# Around a helix glutamate: an antibody Fv on a Desulfonatronum structural protein

A glutamate on a helix is the most distinctive feature of this site. It is a negative charge beside a greasy groove, and several side chains of the antibody heavy chain gather around it. The target is a structural protein from Desulfonatronum sp. SC1. The binder is an antibody Fv, made of a heavy chain (VH) and a light chain (VL).

Target sequence: MHQNNTDGIFEQFSTFEYGLRAMIKQVKTDIDKGHNSIAKLISKYAPSKENTTENYIKYVAAQTGIDRNAGLVSTKTALRNLIKAMVRFENGQNYPVSDKQFEEAYKLL

Starting design, VH then VL: VH: EVQLQQSGPELVKPGASVKMSCKASGYTSRFDFMHWNKQSHGKSLEWIGYIFGMDEAAGYNHKFKGKATLTVDKSSSTAYMDVRTLTSEDSAVYYCGRRLLFVVEYWGQGTTLTVSS VL: DVLMTQTPLSLPVSLGDQASISCRSSQTLVDIDGDYFLEWYLQKPGQSPKLLIYKASSRASGVPDRFSGSGSGTDFTLKISRVEAEDLGVYYCFQAFYLPLTFGGGTKLEIK

Folding the sequences together gives this model.
């Protein structure tokens, strides 16, 4: 066992980059497996217990300009737009993901 | 809005183990990291580790590896921490906190653990 | 591990005073975008910590504008322009960049 900040290993990888990479990978995989609309995708991640899932779907559709039932493909641009909208919903407008942060995490796929 | 409800106070003997819980209510995300922190009486906070709800992968502060074990039950939106081989140095308030991409928005109320010798 | 050093340990004030709290990290906390992953928390007596500042200078939702964060490199400052009774408690800086994540030792803001 060793620490993230020691001895020539993947050392300086921030937990932010790890988390963002994991999110991108999961979303891409789920789109490729058939959760290929905003409605299907968000419903997988946030099963409705109240109206929050519906608000999430509506938010992401509005932010991306994609109809909630339109077919998605997992291109880099589509993933960037989806992920940025999803993070903005999850964290609020004060915690954005920059294009550079997305690019660096995407390279690690 | 998300709320985190932690299990009640524990009074245990040295050498025992304890399992405490942190239940999320309201909206939760599979992309959340649940972080755990320890605060000994009158001292600062120490980060114990995280667990990522989607793949249940945990990362630990080296000081707590082997001492604490983090798990999650996705179906109940509940995270757990097991602390083993308890000593008086484990007496503290333990906090869970929700972080998406490592920005903490929500903290539980804390679980007080007292290890009485 | 990244050491986070706060000064002062105790900061007595009168209500309405300006307060200034320092935090120094043993390593720089900047990401590729130039953002510093330095956070400030307030813990009031009997309560869990609450986020005040993230990325060194951005106020969390609902935090009054009398709180401001600044700094770069390894030196960070939290300022409170006019201390109110609700601001009393212990302030912690926290780095969210390198594992393990680490807190400062705390600064108690209290009435003279």
């Amino acid at each position: 066992m060793h620490q993230n900040n020691t001895d020539g290993i993947f050392e300086q990888f921030s937990t932010f980059e790890y988390g963002l990479r994991a999110m991108i990978k999961q979303v891409k995989t789920d789109i490729d497996k058939g959760h290929n609309s905003i409605a299907k995708l968000i419903s997988k991640y946030a099963p409705s217990k109240e109206n929050t899932t519906e608000n999430y779907i509506k938010y992401v559709a509005a932010q991306t300009g994609i109809d909630r039932n339109a077919g998605l493909v997992s291109t880099k641009t589509a993933l960037r737009n989806l992920i940025k909208a999803m993070v903005r919903f999850e964290n609020g407008q004060n915690y954005p993901v920059s294009d550079k942060q997305f690019e660096e995490a995407y390279k690690l796929l | 809005e998300v709320q985190l409800q932690q299990s009640g106070p524990e009074l245990v003997k040295p050498g025992a183990s304890v399992k405490m819980s942190c239940k999320a209510s309201g909206y939760t995300s599979r992309f959340d990291f649940m972080h755990w922190n320890k605060q000994s009486h009158g001292k600062s906070l120490e980060w114990i580790g995280y667990i990522f709800g989607m793949d249940e992968a945990a990362g630990y502060n080296h000081k707590f590896k082997g001492k604490a074990t983090l798990t999650v039950d996705k179906s109940s939106s509940t995270a757990y921490m097991d602390v083993r081989t308890l000593t008086s140095e484990d007496s503290a308030v333990y906090y869970c906190g929700r972080r998406l991409l490592f920005v903490v928005e929500y903290w539980g109320q804390g679980t007080t653990l007292t290890v009485s010798s | 591990d990244v050491l986070m050093t706060q000064t002062p340990l105790s900061l007595p004030v009168s209500l309405g005073d300006q307060a200034s709290i320092s935090c120094r990290s043993s390593q720089t906390l900047v990401d590729i975008d130039g953002d510093y992953f330095l956070e400030w928390y307030l813990q009031k007596p009997g309560q869990s910590p609450k986020l005040l500042i993230y990325k060194a200078s951005s106020r969390a939702s609902g935090v009054p504008d009398r709180f401001s964060g600044s700094g770069s490199g390894t030196d960070f400052t939290l300022k409170i322009s006019r201390v109110e009774a609700e601001d009393l408690g212990v302030y912690y800086c926290f780095q969210a960049f390198y594992l393990p994540l680490t807190f400062g030792g705390g600064t108690k803001l209290e009435i003279k």

Nothing here has been measured; structures and outcomes alike are computed. Numbering runs sequentially along each chain. Binder residues carry the tag VH or VL, and untagged residues belong to the target.

## The starting interface

The glutamate is Glu90. In the starting model, VH Tyr27 and VH Ser29 hydrogen-bond to it, VH Arg98 forms a salt bridge with it, and VH Asp32 brings a like charge close. Nearby, VH Leu101 fills a groove lined by Phe16, Gly19, Leu20 and Val87. The light chain covers Ser14, Thr15, Asn94, Tyr95, Ser98 and Lys100. Each mutant below is compared with the running best, which at first is this design.

## CDR-H1 and CDR-L1

The first mutant combines VH Thr28→Met, VH Phe33→His, VL Asp33→His and VL Ala60→Ile. Predicted binding is weaker, and the running best stays. Before the changes, VH Phe33 packs against Tyr18 and Gly19, while VL Asp33 hydrogen-bonds to Ser98 and lies against Lys100. The mutant's own placement is too uncertain to yield new contacts. Losing the negative charge beside Lys100 may contribute, but four changes share the result.

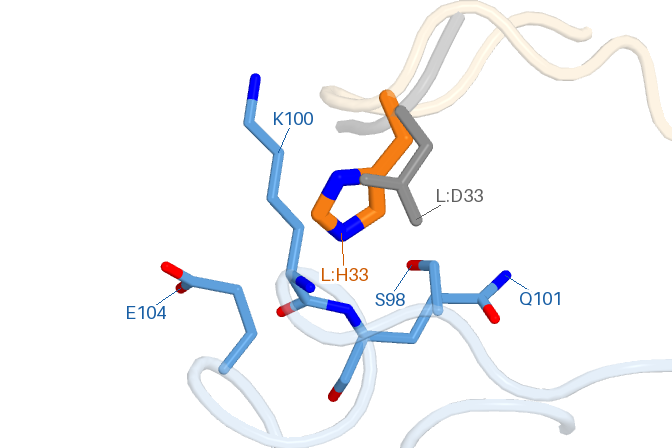
VL Asp33→His laid onto the earlier design's pose, with the old side chain gray, the new one orange, and target residues Ser98, Lys100, Gln101 and Glu104 blue. Throughout, dashed lines are the polar contacts of just the one model drawn; a bond that most other predictions lack is treated as absent in the text.

The next mutant pairs VH Phe31→Leu with VL Phe37→Tyr. The predicted effect is positive, and both changes are carried forward. VH Leu31 keeps Gln26 and Tyr45 but gives up Met23 and Met86. VL Tyr37 still packs on Phe16, and adds packing on Tyr95 and a hydrogen bond to Gln101. The tyrosine probably helps by keeping an aromatic ring while adding a polar group. The whole pose also shifts, so the two changes cannot be separated.

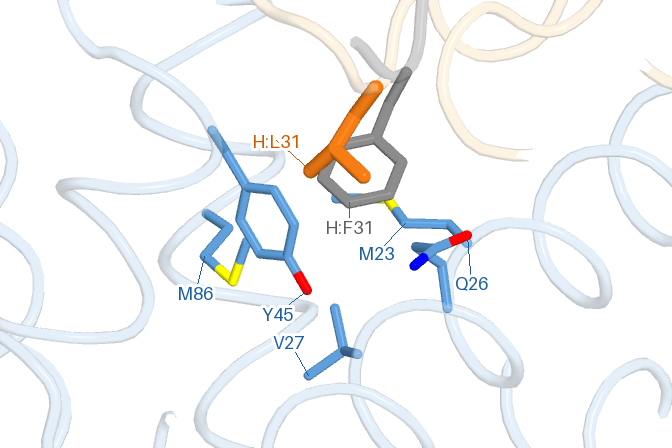
VH Phe31→Leu, with target residues Met23, Gln26, Val27, Tyr45 and Met86.

## CDR-L3 along Thr15 and Tyr95

VL Ala96→His is tried alone. It brings a predicted gain and becomes part of the running best. The backbone hydrogen bond from position 96 to Thr15 survives, and the new side chain packs on Tyr95 and hydrogen-bonds to it. A likely reason is that histidine offers both a ring and polar atoms, where alanine reaches nothing.

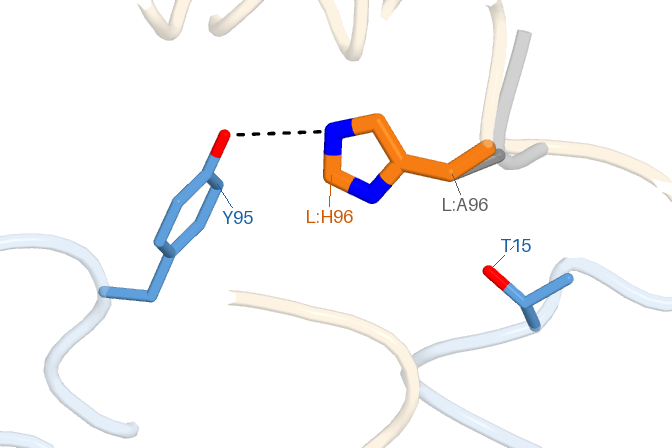
VL Ala96→His, with target residues Thr15 and Tyr95.

The following mutant carries VL Ile32→Ser and VL Phe97→His. Predicted binding is weaker, so neither change is kept. VL Ser32 still touches Lys100, as isoleucine does. VL His97 still packs on Ser14 and keeps one of two backbone hydrogen bonds with Thr15. So small a difference in contacts does not settle the cause.

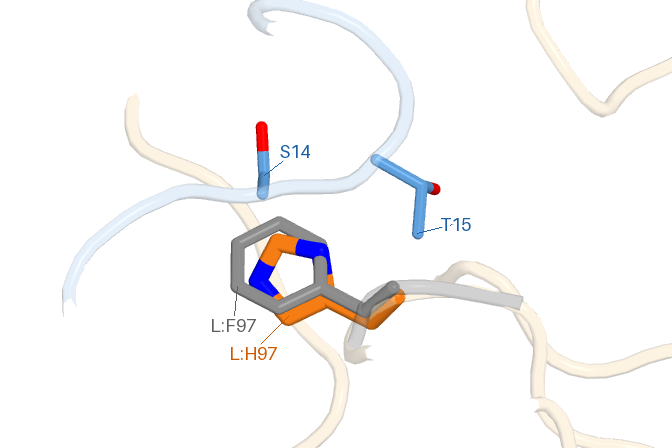
VL Phe97→His, with target residues Ser14 and Thr15.

Those two changes return in a mutant that also has VH Met54→Ala and VL Tyr98→Lys. This time predicted binding is stronger, and all four are carried forward. VH Ala54 keeps Gln26 but drops Lys44 and Tyr45. VL Tyr98 packs on Gln12, whereas VL Lys98 hovers loosely near Glu11 through Thr15. Its positive charge near Glu11 may help. The two added changes together turn a loss into a gain, but their shares are unknown.

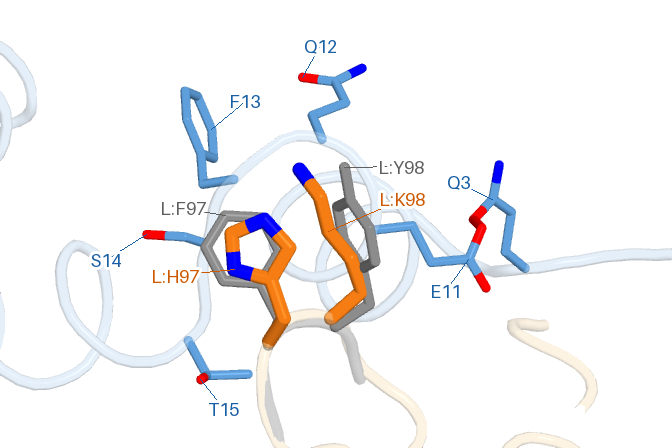
VL Tyr98→Lys and VL Phe97→His, with target residues Gln3, Glu11, Gln12, Phe13, Ser14 and Thr15.

VL Leu101→Ile is a single change, with a predicted loss; leucine stays. VL Leu101 only grazes Thr15, and isoleucine makes no lasting contact. VL Ser32 also stops packing on Lys100. These contacts are too slight to explain the result.

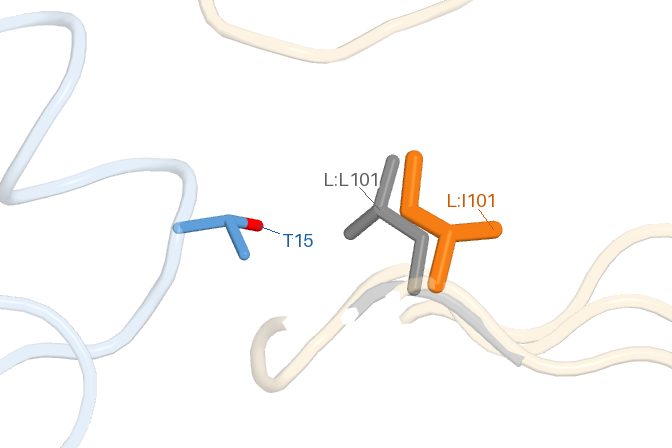
VL Leu101→Ile, with target residue Thr15.

## CDR-L1 beside Lys100 and Gln101

With VL Asp33→Gln, the predicted effect is negative, and the running best keeps aspartate. VL Gln33 still packs on Gln101 but loses the hydrogen bond to Ser98. Hydrogen bonds from VL Tyr37 to Gln101 and from VL Lys55 to the backbone of Asn94 also disappear. A neutral side chain probably suits the neighborhood of Lys100 less well than a negative one.

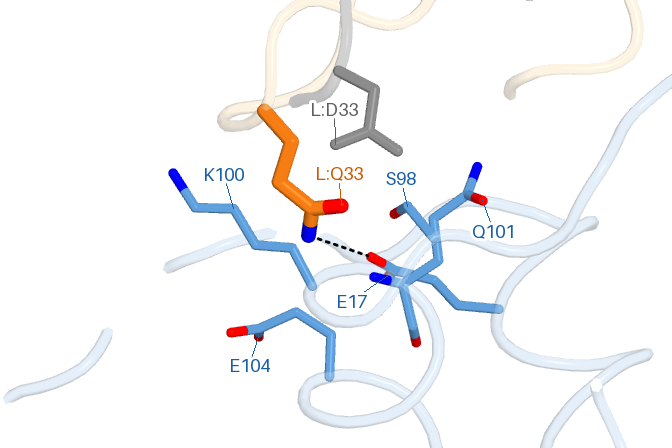
VL Asp33→Gln, with target residues Glu17, Ser98, Lys100, Gln101 and Glu104.

A triple mutant joins VH Arg98→Phe, VH Leu101→Met and VL Tyr37→Lys. Predicted binding is much weaker, and none is kept. VH Phe98 touches nothing steadily, so the salt bridge with Glu90 is gone. VH Met101 holds the same four groove residues as leucine, and VL Lys37 keeps Phe16 but loses its hydrogen bond to Gln101. Removing a positive charge that faces Glu90 is a plausible cause, though not an isolated one.

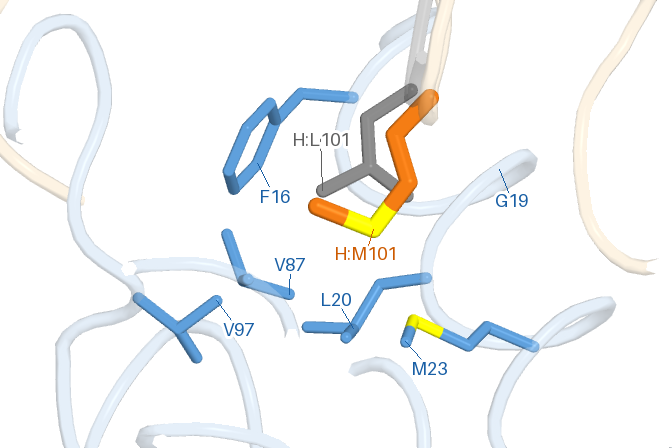
VH Leu101→Met, with target residues Phe16, Gly19, Leu20, Met23, Val87 and Val97.

VL Asp31→Ser leaves predicted binding about the same, and aspartate stays. Its hydrogen bond to Gln101 vanishes, and serine makes no steady contact in exchange. That bond apparently contributes little in this model.

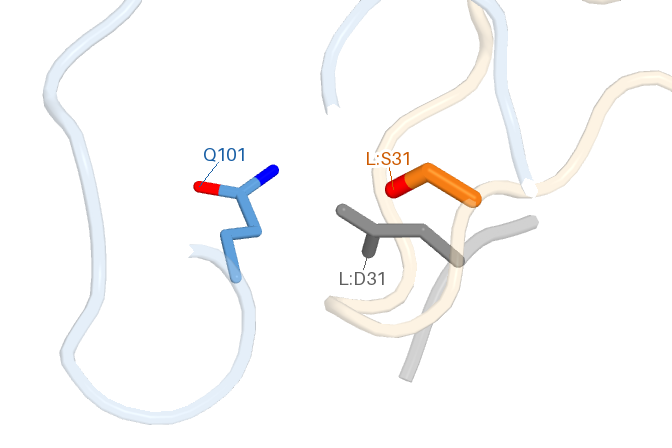
VL Asp31→Ser, with target residue Gln101.

## CDR-H2 and the helix at Tyr18

VH Tyr50→Trp brings a large predicted loss and is dropped. Tyrosine packs on Phe10; tryptophan packs on Phe10 and Tyr18. Contacts are gained elsewhere too, so they do not explain the drop. The larger ring may simply be too big for this spot.

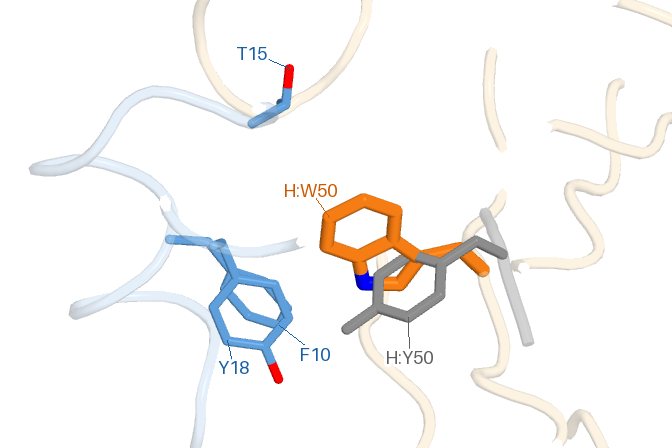
VH Tyr50→Trp, with target residues Phe10, Thr15 and Tyr18.

Another mutant combines VH Leu31→Ile, VH Gly59→Leu and VL Ser32→Asn. Predicted binding is far weaker, and the running best is unchanged. VH Ile31 trades Gln26 for Met86, VH Leu59 newly packs on Tyr18, and VL Asn32 makes a backbone hydrogen bond to Lys100. Meanwhile VL Asp31 loses Gln101 and VL Lys55 loses the backbone of Asn94. Bulk at a former glycine may be costly, but the three changes are not separated.

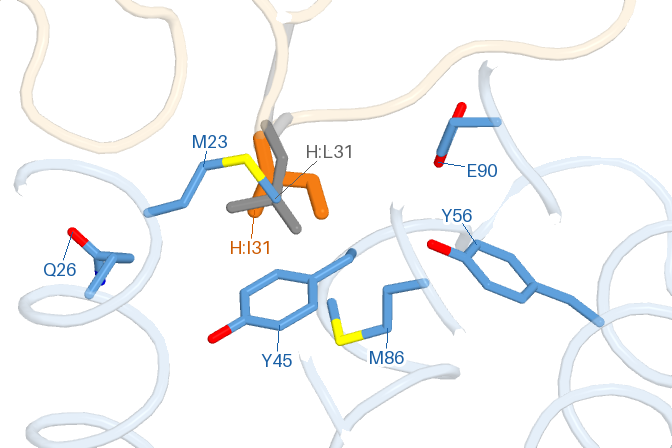
VH Leu31→Ile, with target residues Met23, Gln26, Tyr45, Tyr56, Met86 and Glu90.

## Glu90 and the greasy groove

VH Thr28→Val, VH Asp32→Gln and VH Leu101→Phe come together. Predicted binding is stronger, and all three join the running best. VH Gln32 hydrogen-bonds to Glu90, where aspartate sets one negative charge near another; easing that repulsion is a likely benefit. VH Phe101 keeps the groove contacts and adds Met23, while VH Val28 still only brushes Tyr45 and Ala46. The salt bridge from VH Arg98 to Glu90 is lost, yet the overall prediction improves. Credit cannot be divided.

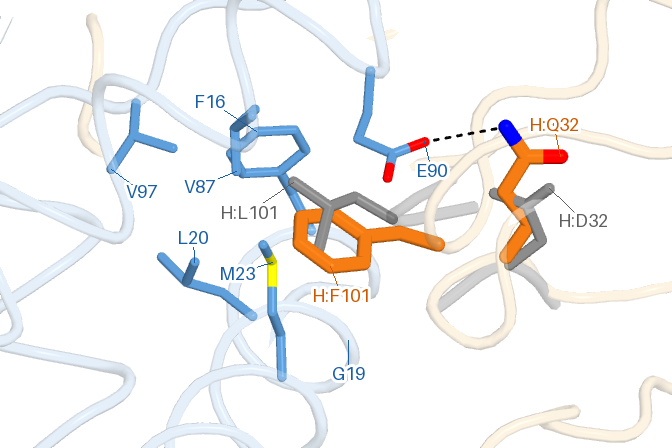
VH Leu101→Phe and VH Asp32→Gln, with target residues Phe16, Gly19, Leu20, Met23, Val87, Glu90 and Val97.

The next mutant has VH Arg30→Asn, VL Asp33→His and VL Lys55→Tyr. A large predicted loss follows, and all three are rejected. VH Arg30 gives up a backbone-to-backbone hydrogen bond with Tyr45, VL Asp33 its hold on Gln101, and VL Lys55 its hydrogen bond to the backbone of Asn94. No replacement makes steady contact, and the pose shifts. The shared loss of polar contacts may explain the drop.

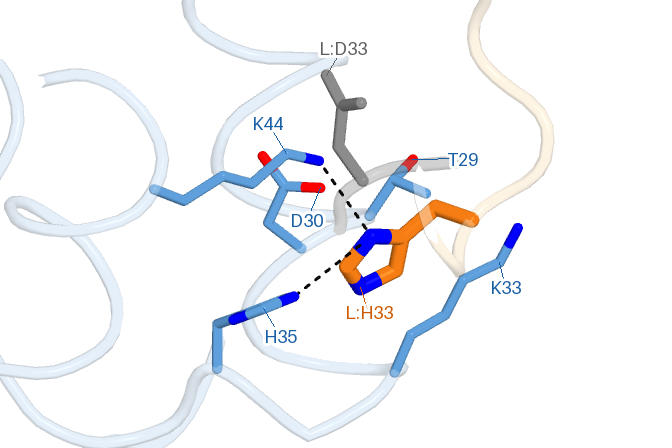
VL Asp33→His, with the old binder laid onto the new pose and target residues Thr29, Asp30, Lys33, His35 and Lys44.

VH Arg99→Gly is tested alone. The predicted effect is positive, and glycine is carried forward. Arginine hydrogen-bonds to the backbone of Glu90 and Asn91; glycine touches nothing. In return, VH Arg30 gains a hydrogen bond to the backbone of Lys44 and packs on Tyr45, and VH Phe52 packs on Gln26. Removing a large side chain may let these neighbors settle more closely.

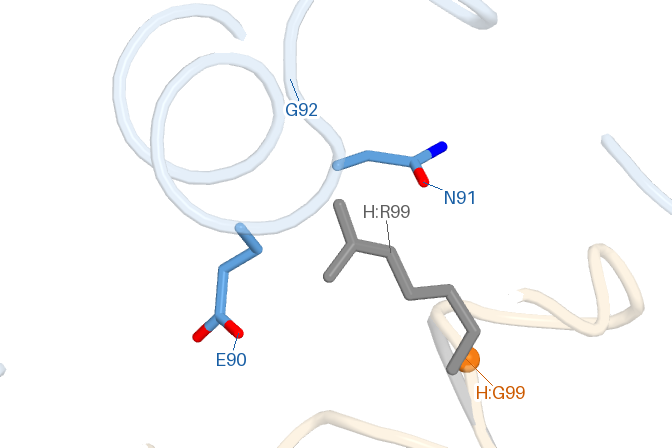
VH Arg99→Gly, with target residues Glu90, Asn91 and Gly92.

## Back to the rim, then the groove

VL Asp31→Trp gives weaker predicted binding, and aspartate remains. Tryptophan packs on Ser14, Glu17 and Gln101, but the hydrogen bonds to Ser14 and Gln101 are gone. VL Ser32 also loses Glu17. A bulky, mostly nonpolar side chain probably suits this polar patch poorly.

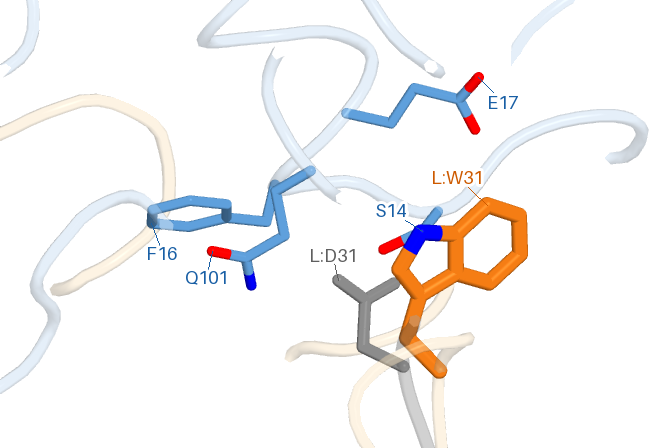
VL Asp31→Trp, with target residues Ser14, Phe16, Glu17 and Gln101.

In the mutant with VH Ser29→Thr, VH Phe52→Tyr and VH Phe102→Tyr, there is a predicted loss, and nothing is kept. VH Thr29 holds its hydrogen bond to Glu90 and adds packing, but VH Tyr27 lets go of that residue. VH Tyr52 sits more loosely over Ala22 and Gln26, and VH Tyr102 loses Gly19. Added polarity on two rings that pack against the helix may be unwelcome, though the changes are not separated.

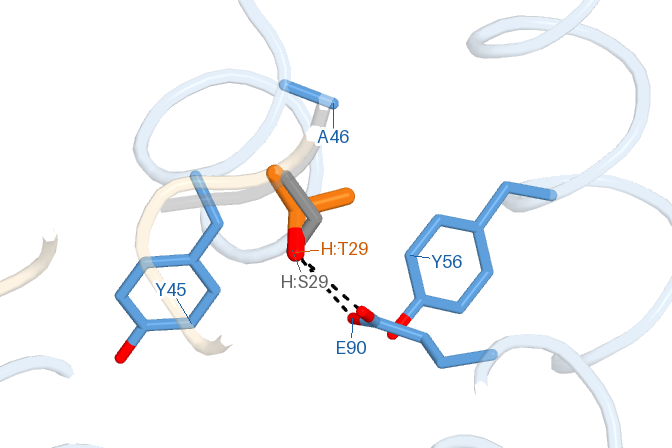
VH Ser29→Thr, with target residues Tyr45, Ala46, Tyr56 and Glu90.

VH Phe101→Ile, a single change, makes predicted binding far weaker, so phenylalanine stays. Isoleucine still reaches Phe16, Gly19, Leu20 and Met23, but not Val87. Nearby, VH Leu100 loses Glu90 while gaining Phe16. The smaller, non-aromatic side chain probably fills the groove less completely.

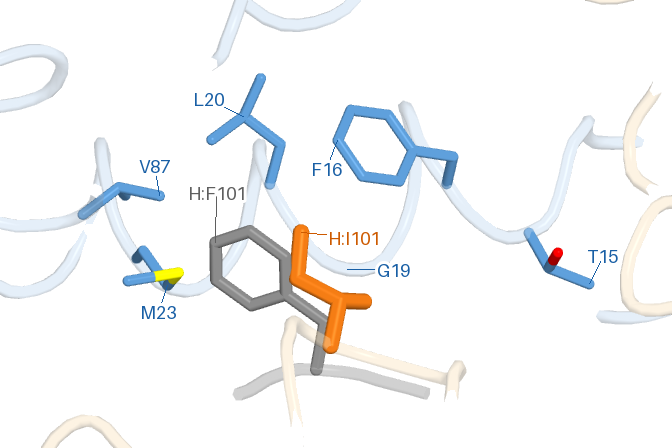
VH Phe101→Ile, with target residues Thr15, Phe16, Gly19, Leu20, Met23 and Val87.

## The best design and what this target wants

The overall best is the VH Arg99→Gly mutant, with every change carried into it. Its predicted binding is far stronger than that of the starting design.

Best design, VH then VL: VH: EVQLQQSGPELVKPGASVKMSCKASGYVSRLQFMHWNKQSHGKSLEWIGYIFGADEAAGYNHKFKGKATLTVDKSSSTAYMDVRTLTSEDSAVYYCGRGLFFVVEYWGQGTTLTVSS VL: DVLMTQTPLSLPVSLGDQASISCRSSQTLVDSDGDYYLEWYLQKPGQSPKLLIYKASSRASGVPDRFSGSGSGTDFTLKISRVEAEDLGVYYCFQHHKLPLTFGGGTKLEIK

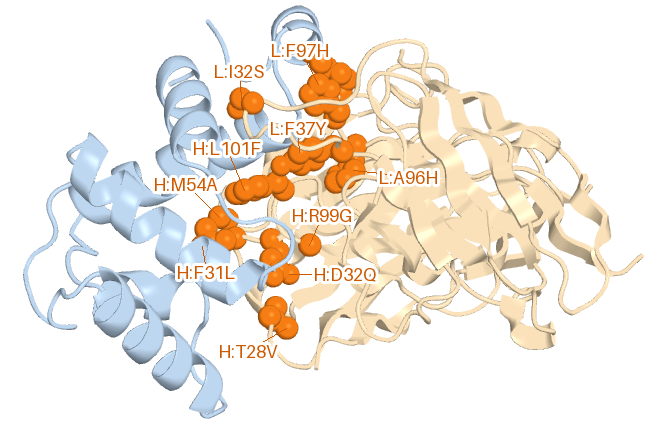
The whole final complex, with the target pale blue, the binder pale orange, and side chains that differ from the start shown as orange spheres.

The predictions favor a large aromatic side chain at VH 101, in the groove of Phe16, Gly19, Leu20, Met23 and Val87. Isoleucine there is costly on its own; the step from leucine to phenylalanine was only seen alongside other changes.

Around Glu90, they favor neutral polar partners such as VH Gln32 and VH Ser29, and suggest avoiding an acid at VH 32, though that change was never isolated. VH 99 does better as glycine than as arginine. Keeping VH Arg98 looks prudent, but its replacement was only tested in a group.

On the light chain, histidine at VL 96 is clearly favored beside Tyr95. VL 33 should stay aspartate near Lys100 and Gln101, since glutamine alone weakens the prediction. VL 31 tolerates serine but not tryptophan. Tyrosine at VL 37 and lysine at VL 98 look useful, with less certainty.

Finally, avoid extra bulk at VH 50, and keep leucine at VL 101. New contacts alone are no guarantee: VH Trp50 gains them and still fares far worse.